Q: The target is Hcp, the type VI secretion system tube protein from Pseudomonas: MPSPAYLKITGAKQKLISAGASTVDSVGNIYQSEFEDEILVQKIEHEINTPTDPQSGQPSGKRVHGPYKVTFTTNKSKPLLLTAICKSELLEEVVIKQFRATSAHPAEFYYKTTLENATIIKMRTSQTHAQEVDESFRQQEVELWFSYKKITESHEICGTEGSDDWEEGWTAV

The starting minibinder is: DEPYSNYELALIAYRLLRGRLPDKLSEDSDYFRFYLATARRLYAENPEKARRRFRKIWKKVRRERSQ

This is the structural model for those sequences.
């Protein structure tokens, strides 16, 4: 059973951009979901690195955050996301919830990532080639890259959390 | 409005947050877009502070690039 992830996006101007993204009118399926206002995510990619001094082998600078990238299929939120990237709308909150199957629950919420004060820095639209039969159920794919001020990740079952507000030096003084 | 090009803004934000210039920052990279967006957000948040801080950082960037 696949491990779904859901994306909720709140913009400073448009507010809940992901509203209705997983409704039947949006995705074309009859779907009773507690996640109607969230986007089903197909792929997540993210990287944070710490550069090292090649001569000493020791860390040579502060960590470098890269964009948080998500991939999903076209839904009713996409036109609002187009407006958001074109207007550089501040996304006050972007939340990614990840689920897993257990013996007691087919879709247990176990991991959460929150991006605060985010901006869409890249959007790519693509469509799978029509000749690939096994991929005929795919329609249009959307990739988003987010920048952010603060990232928080938590394991919701084990109660562990990590965060980094990497612009703290700006706000401190 | 601001006296800096997009590339200069990205360098300023990088230097401000990292404390040094990057070895290489391609304008085609997603990291460039990240730092440019950061600079624009800081300016929008507090234009007076951004103008003052960016000017100080830009002086450092220019000095370091001339070495």
């Amino acid at each position: 059973m696949p491990s779904p992830a859901y994306l909720k996006i709140t913009g400073a101007k448009q507010k809940l951009i992901s509203a209705g993204a997983s409704t039947v009118d949006s995705v074309g399926n009859i779907y009773q979901s507690e996640f109607e206002d969230e986007i089903l995510v197909q792929k997540i990619e993210h990287e944070i690195n710490t550069p090292t001094d090649p001569q000493s082998g020791q860390p040579s600078g502060k960590r470098v955050h890269g964009p948080y990238k998500v991939t999903f299929t076209t839904n009713k939120s996409k036109p609002l996301l187009l407006t958001a990237i074109c207007k550089s709308e501040l996304l006050e909150e972007v939340v990614i919830k990840q689920f897993r199957a257990t013996s007691a629950h087919p879709a247990e919420f176990y991991y959460k990532t929150t991006l605060e004060n985010a901006t869409i820095i890249k959007m790519r639209t693509s469509q799978t080639h029509a000749q690939e039969v096994d991929e005929s159920f795919r329609q249009q794919e959307v990739e988003l890259w987010f920048s952010y001020k603060k990232i928080t990740e938590s394991h919701e079952i084990c109660g562990t959390e990590g965060s980094d507000d990497w612009e703290e030096g700006w706000t401190a003084v | 409005d601001e006296p800096y090009s997009n590339y200069e803004l990205a360098l300023i934000a990088y230097r401000l947050l990292r404390g040094r210039l990057p070895d290489k920052l391609s304008e085609d990279s997603d990291y460039f877009r990240f730092y440019l967006a950061t600079a624009r957000r800081l300016y929008a948040e507090n234009p007076e502070k951004a103008r003052r801080r960016f000017r100080k950082i830009w002086k450092k960037v220019r000095r370091e690039r001339s070495q």

A: All structures here are modeled, so every effect on binding is a prediction rather than a measurement.

Q: Binder L17 rests against target W166 and E167. What does L17→N do?

A: It is predicted to improve binding and becomes the baseline. Asparagine still touches W166 and adds hydrogen bonds to target R63, probably satisfying polar groups that leucine cannot.

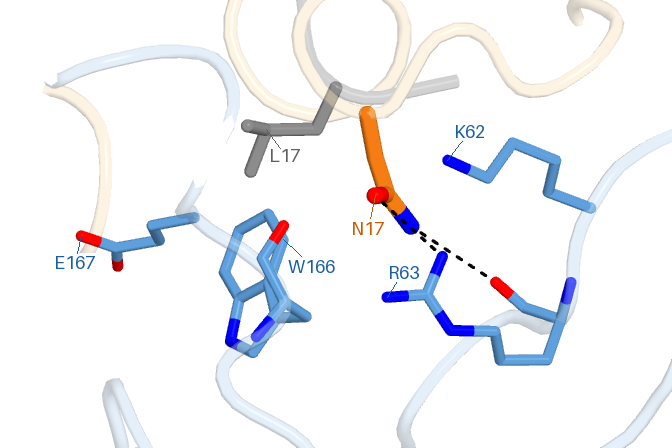
L17→N near target R63, W166 and E167, with the old side chain gray, the new one orange and target residues blue. The close-ups each come from a single predicted structure, whose polar contacts are dashed; a bond that most other predictions lack is treated as absent in the text.

Q: Binder R41 forms a salt bridge with target E167, while binder K49 and F54 touch target W170. What about R41→A, K49→W and F54→K?

A: This design greatly underperforms in silico and is dropped. No reliable pose emerges, so the missing salt bridge is only one possible cause.

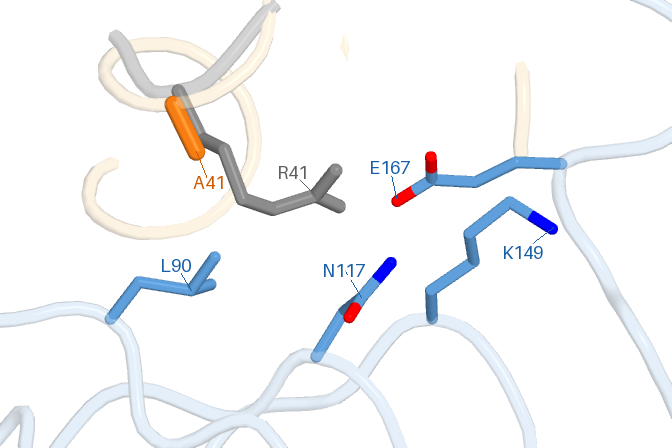
R41→A overlaid on the earlier pose, near target L90, K149 and E167.

Q: Binder F34 lies against target P67, Y148 and W166, and binder R53 against target W170. How do F34→Y and R53→K fare?

A: Predicted binding is essentially unchanged, and the baseline stays. Tyrosine adds hydrogen bonds to Y148 and W166, while lysine loses arginine's bond to the W170 backbone. The effects may cancel.

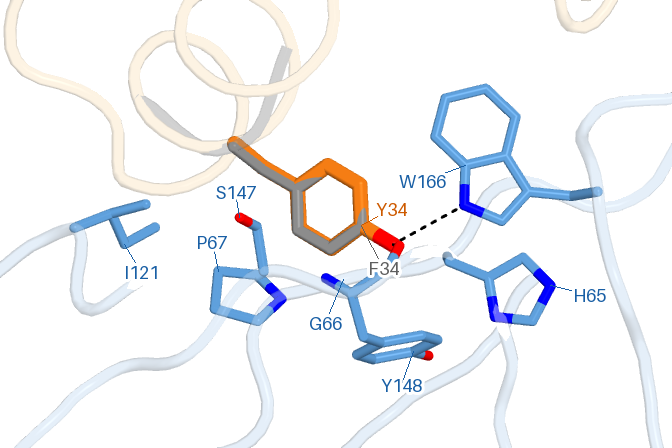
F34→Y among target P67, Y148 and W166.

Q: And N17→W, K49→M and A50→M? The asparagine bonds to target R63, the lysine bonds to target W170, and the alanine grazes that tryptophan.

A: Together they are predicted to impair binding. The pose is uncertain, though giving up polar anchors plausibly contributes.

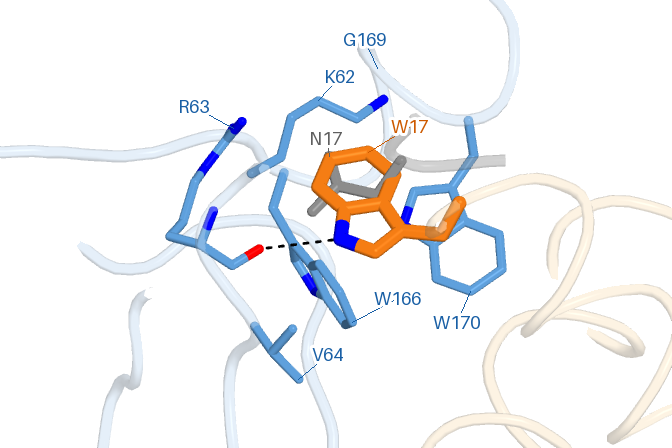
N17→W near target R63, W166 and W170.

Q: Binder R18 brushes target K62, and binder L42 and R53 contact target W170. What follows from R18→N, L42→M and R53→K?

A: The design is predicted to bind much more tightly and becomes the baseline. Methionine spans target E167 and W170, and lysine bonds to the backbone of target G169, A172 and V173. Binder N18 stays peripheral, while binder N17 gains a bond to W170. A better grip on this end of the target seems likely, but no single substitution can take the credit.

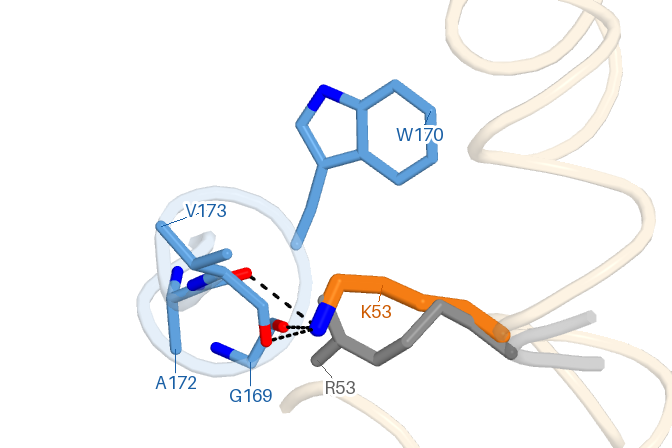
R53→K beside target G169, W170, A172 and V173.

Q: Binder R20 and K49 bond to the backbone of target K62 and W170, respectively. What happens with R20→S and K49→W?

A: The pair is predicted to impair binding severely. Both bonds vanish, and tryptophan's packing against target E168 and W170 apparently cannot compensate.

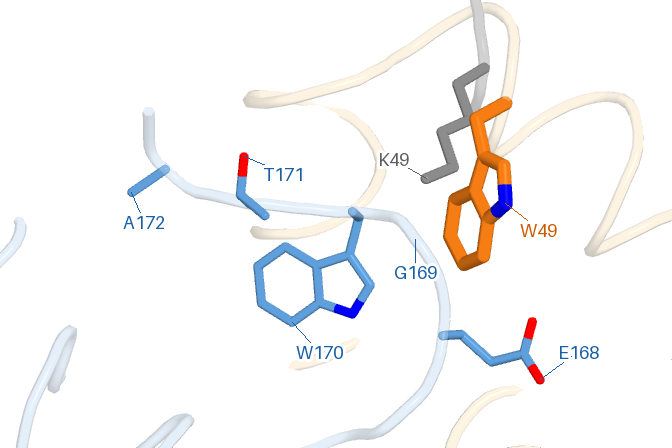
K49→W beside target E168 and W170.

Q: What of L16→M and E45→D? The leucine touches target G169 and W170, and the glutamate both packs against and bonds to W170.

A: They underperform in silico by a wide margin. Methionine finds no stable contact, and the shorter aspartate keeps only the hydrogen bond, suggesting a looser enclosure around W170.

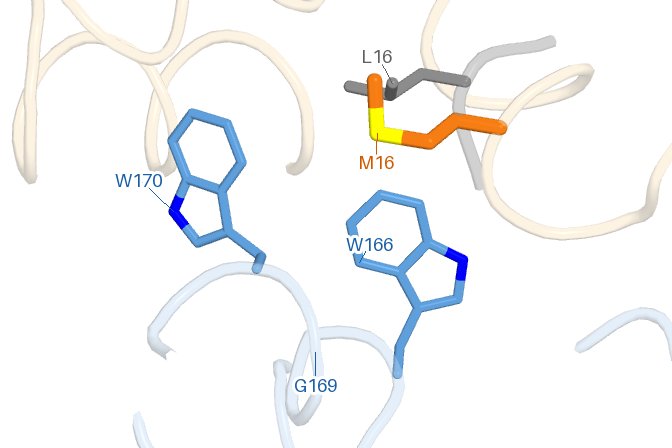
L16→M near target W166, G169 and W170.

Q: Binder R41 touches target L90 and pairs with target E167. How does R41→F do alone?

A: It is predicted to bind more weakly. The ring contacts target L90, N117, K149 and W166, but that packing seems a poor exchange for the salt bridge.

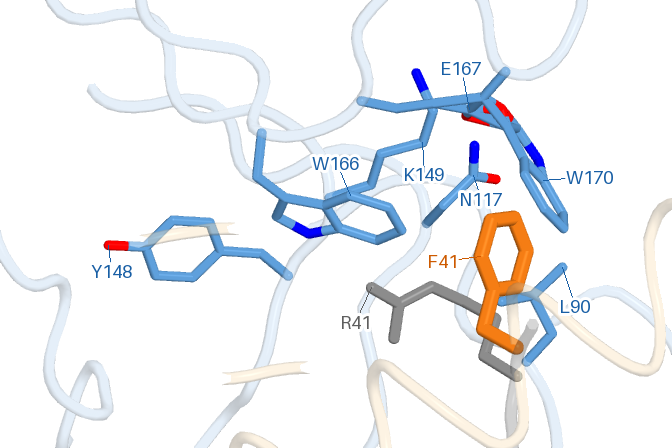
R41→F among target L90, K149, W166 and E167.

Q: Binder Y14 sits against target V64, and binder T38 against target W166. What do Y14→F and T38→S bring?

A: This design outperforms the baseline in silico and replaces it. Both contacts persist, serine bonds to target E167, and binder R41 gains bonds to target T119 and S147. The smaller serine may let the second helix settle into this polar network, although the two substitutions' effects cannot be separated.

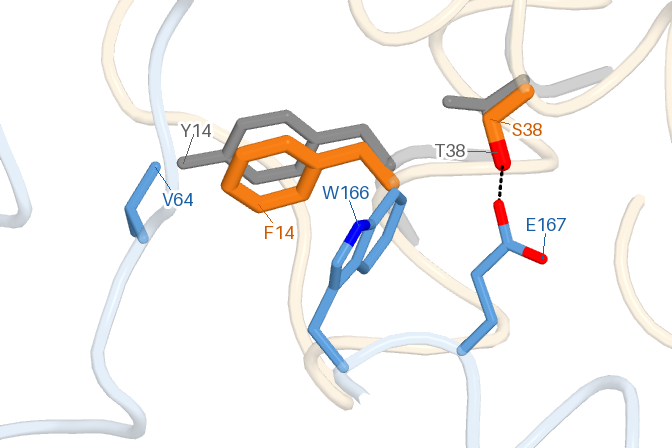
T38→S and Y14→F with target V64, W166 and E167.

Q: Binder R15 has no lasting target contact, while binder R33 touches target I121 near the like-charged target K122. What about R15→Y and R33→D?

A: They are predicted to impair binding. Aspartate keeps the I121 contact and removes the repulsion, so local charge does not explain the result. Binder Y31 also switches its hydrogen bond from target N49 to E47.

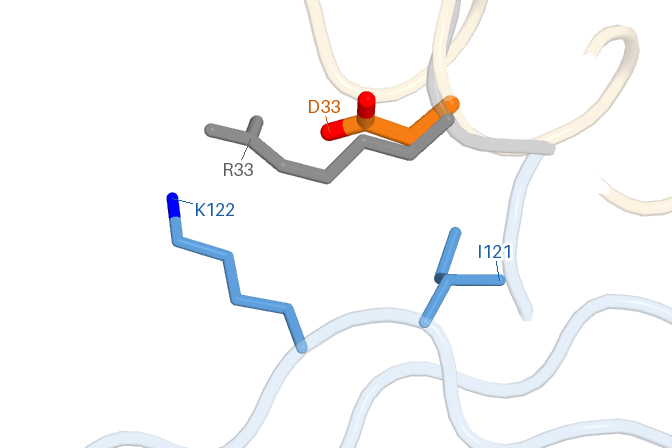
R33→D beside target I121 and K122.

Q: Binder R41 now bonds to target N117, T119, S147 and Y148, besides pairing with E167. What does R41→W do?

A: The design is predicted to bind far more weakly. Tryptophan lies against target K149, E167 and W170 without those polar links, and binder N17 loses its bonds to the target backbone. Arginine's charge and branched hydrogen-bonding tip appear hard to replace.

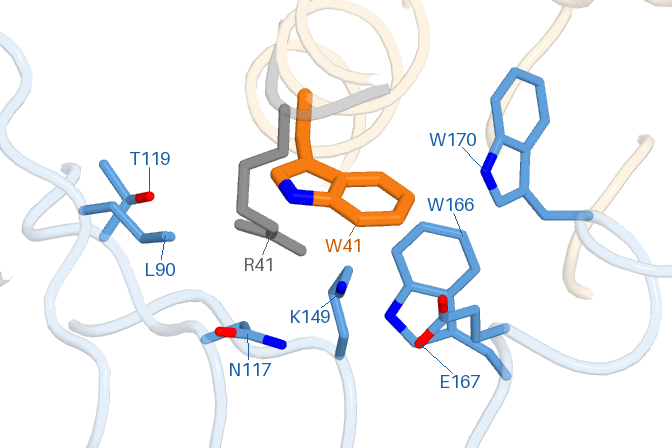
R41→W among target N117, T119, E167 and W170.

Q: How about R20→Q, D23→K and R33→D? Binder R20 contacts target G61 and K62, binder D23 has no regular target partner, and binder R33 touches target I121.

A: In silico, the combination underperforms. Lysine reaches the backbone of target T52, but glutamine loses the K62 bond. That loss or the recurring R33→D could be responsible.

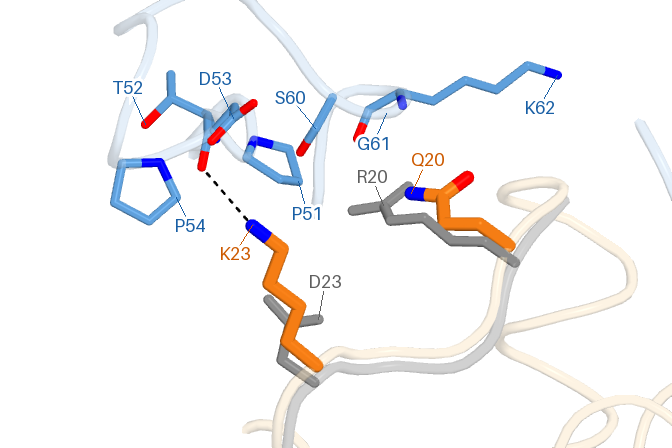
R20→Q and D23→K near target T52, G61 and K62.

Q: Suppose D23→K and R33→D come with R62→K, at another binder position lacking steady target contact?

A: This design is also predicted to bind more weakly. Neither lysine engages the target, and binder Y31 again turns to target E47. R33→D is common to all the designs showing that shift, making it a suspect, though it is not isolated.

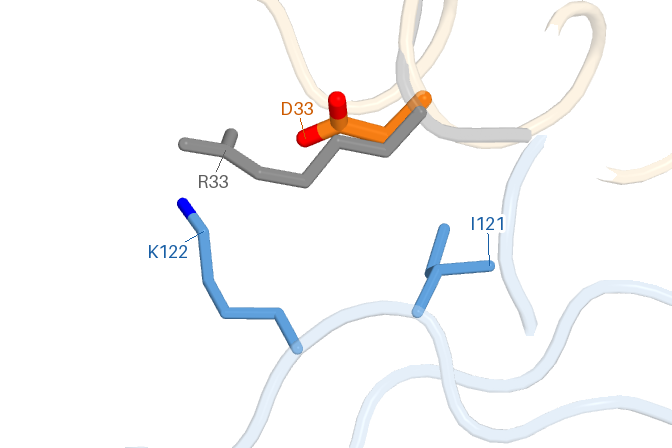
R33→D with target I121 and K122.

Q: Binder N6 sits off the interface, and binder R20 bonds to the backbone of target K62. What comes of N6→D and R20→Q?

A: The design is roughly level with the baseline in silico and is not kept. Glutamine preserves the K62 bond here, suggesting that this contact does not require a positive charge.

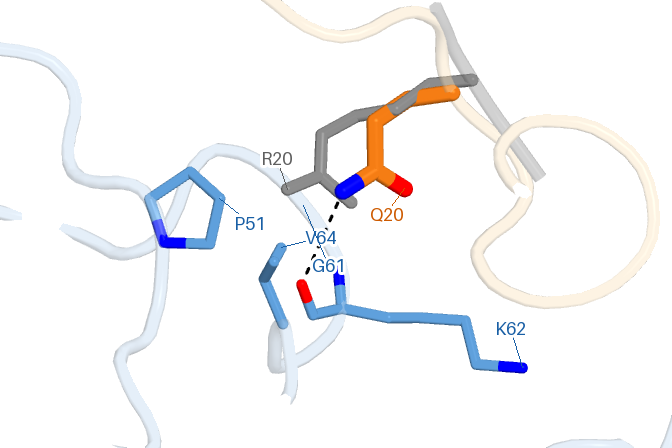
R20→Q near target G61 and K62.

Q: And R20→M, S38→H and R41→W? The first position bonds to target K62, and the other two engage target E167.

A: These are predicted to impair binding sharply. Histidine bonds to target S147, Y148 and W166, but the original polar links to K62 and E167 disappear. R41→W may suffice to explain the drop, given its effect alone.

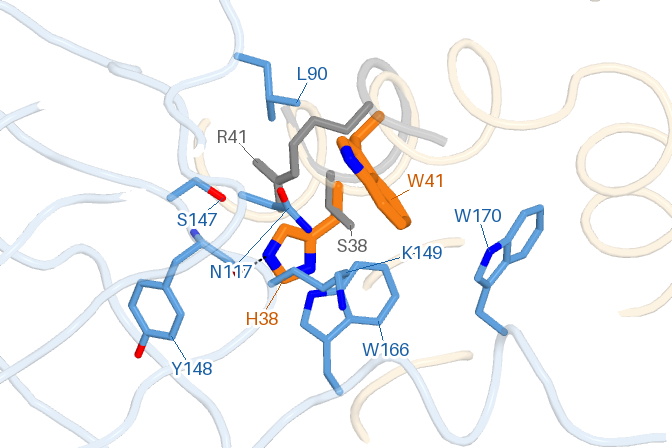
R41→W and S38→H among target S147, Y148, W166 and W170.

Q: Binder F34 nestles among target H65, G66, P67, Y148 and W166, and binder N46 touches target W170. What about F34→N with N46→F?

A: The pair underperforms heavily in silico. There is no dependable pose to interpret, but asparagine probably cannot fill the space the ring occupies.

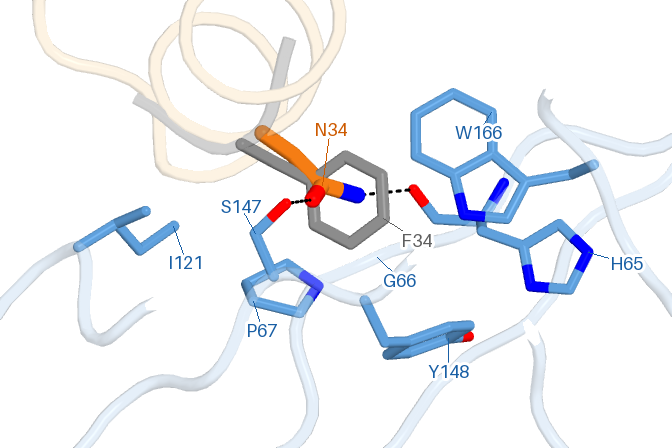
F34→N amid target P67, Y148 and W166.

Q: What if F34→H changes that same ring while R41→Y replaces the arginine paired with target E167?

A: The result is predicted to bind much more weakly. Its placement is unresolved; disturbing a hydrophobic anchor and a charged one together is a plausible cause.

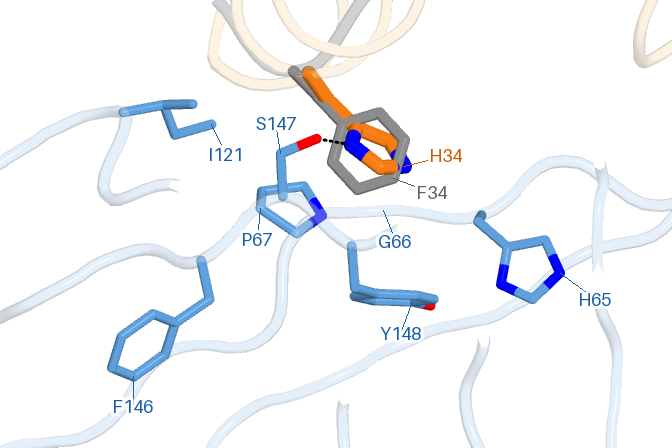
F34→H near target H65, P67 and Y148.

Q: How do Y35→I, R41→W and R52→K fare? Binder Y35 contacts target V64, H65 and W166, binder R41 holds its polar network, and binder R52 skims target V173.

A: They strongly underperform in silico. No trustworthy pose shows why, and since R41→W is damaging alone, the other substitutions cannot be judged.

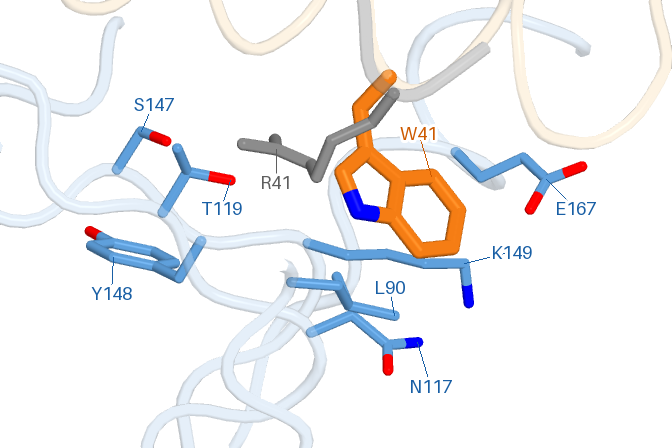
R41→W near target T119, S147 and E167.

Q: Which design is best overall?

A: The one carrying Y14→F, L17→N, R18→N, T38→S, L42→M and R53→K, which is predicted to bind far more tightly than the start, with a confidently modeled interface: DEPYSNYELALIAFRLNNGRLPDKLSEDSDYFRFYLASARRMYAENPEKARRKFRKIWKKVRRERSQ

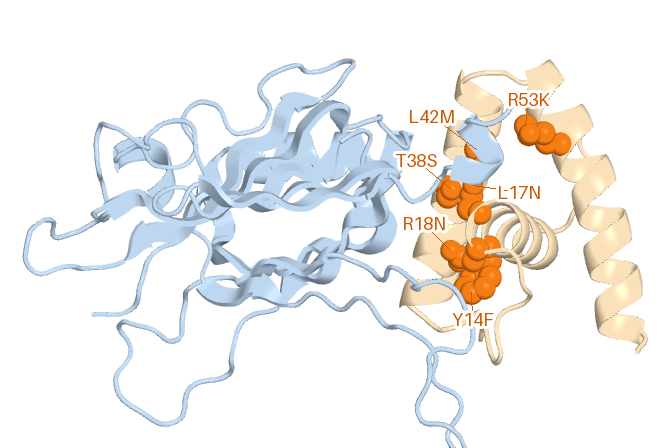
The final complex, with the target pale blue, the binder pale orange and side chains that differ from the start as orange spheres.

Q: What does this target want from a binder?

A: The predictions favor aromatic residues at binder positions 31, 34 and 35, covering the target loop from V64 to P67 and nearby W166. They favor arginine at binder position 41 and a small hydrogen-bonding residue at 38, both engaging target E167, with binder D30 pairing with target K122.

Around target W170, they favor packing from binder L16, M42 and E45, plus polar side chains at binder positions 17, 49 and 53 that reach the target backbone. Binder position 20 appears to need a hydrogen-bond donor for target K62.

They argue against aromatic replacements at binder position 41. Less certainly, because the substitutions come in groups, they also disfavor aspartate at 33, asparagine or histidine at 34, and hydrophobic residues at 49.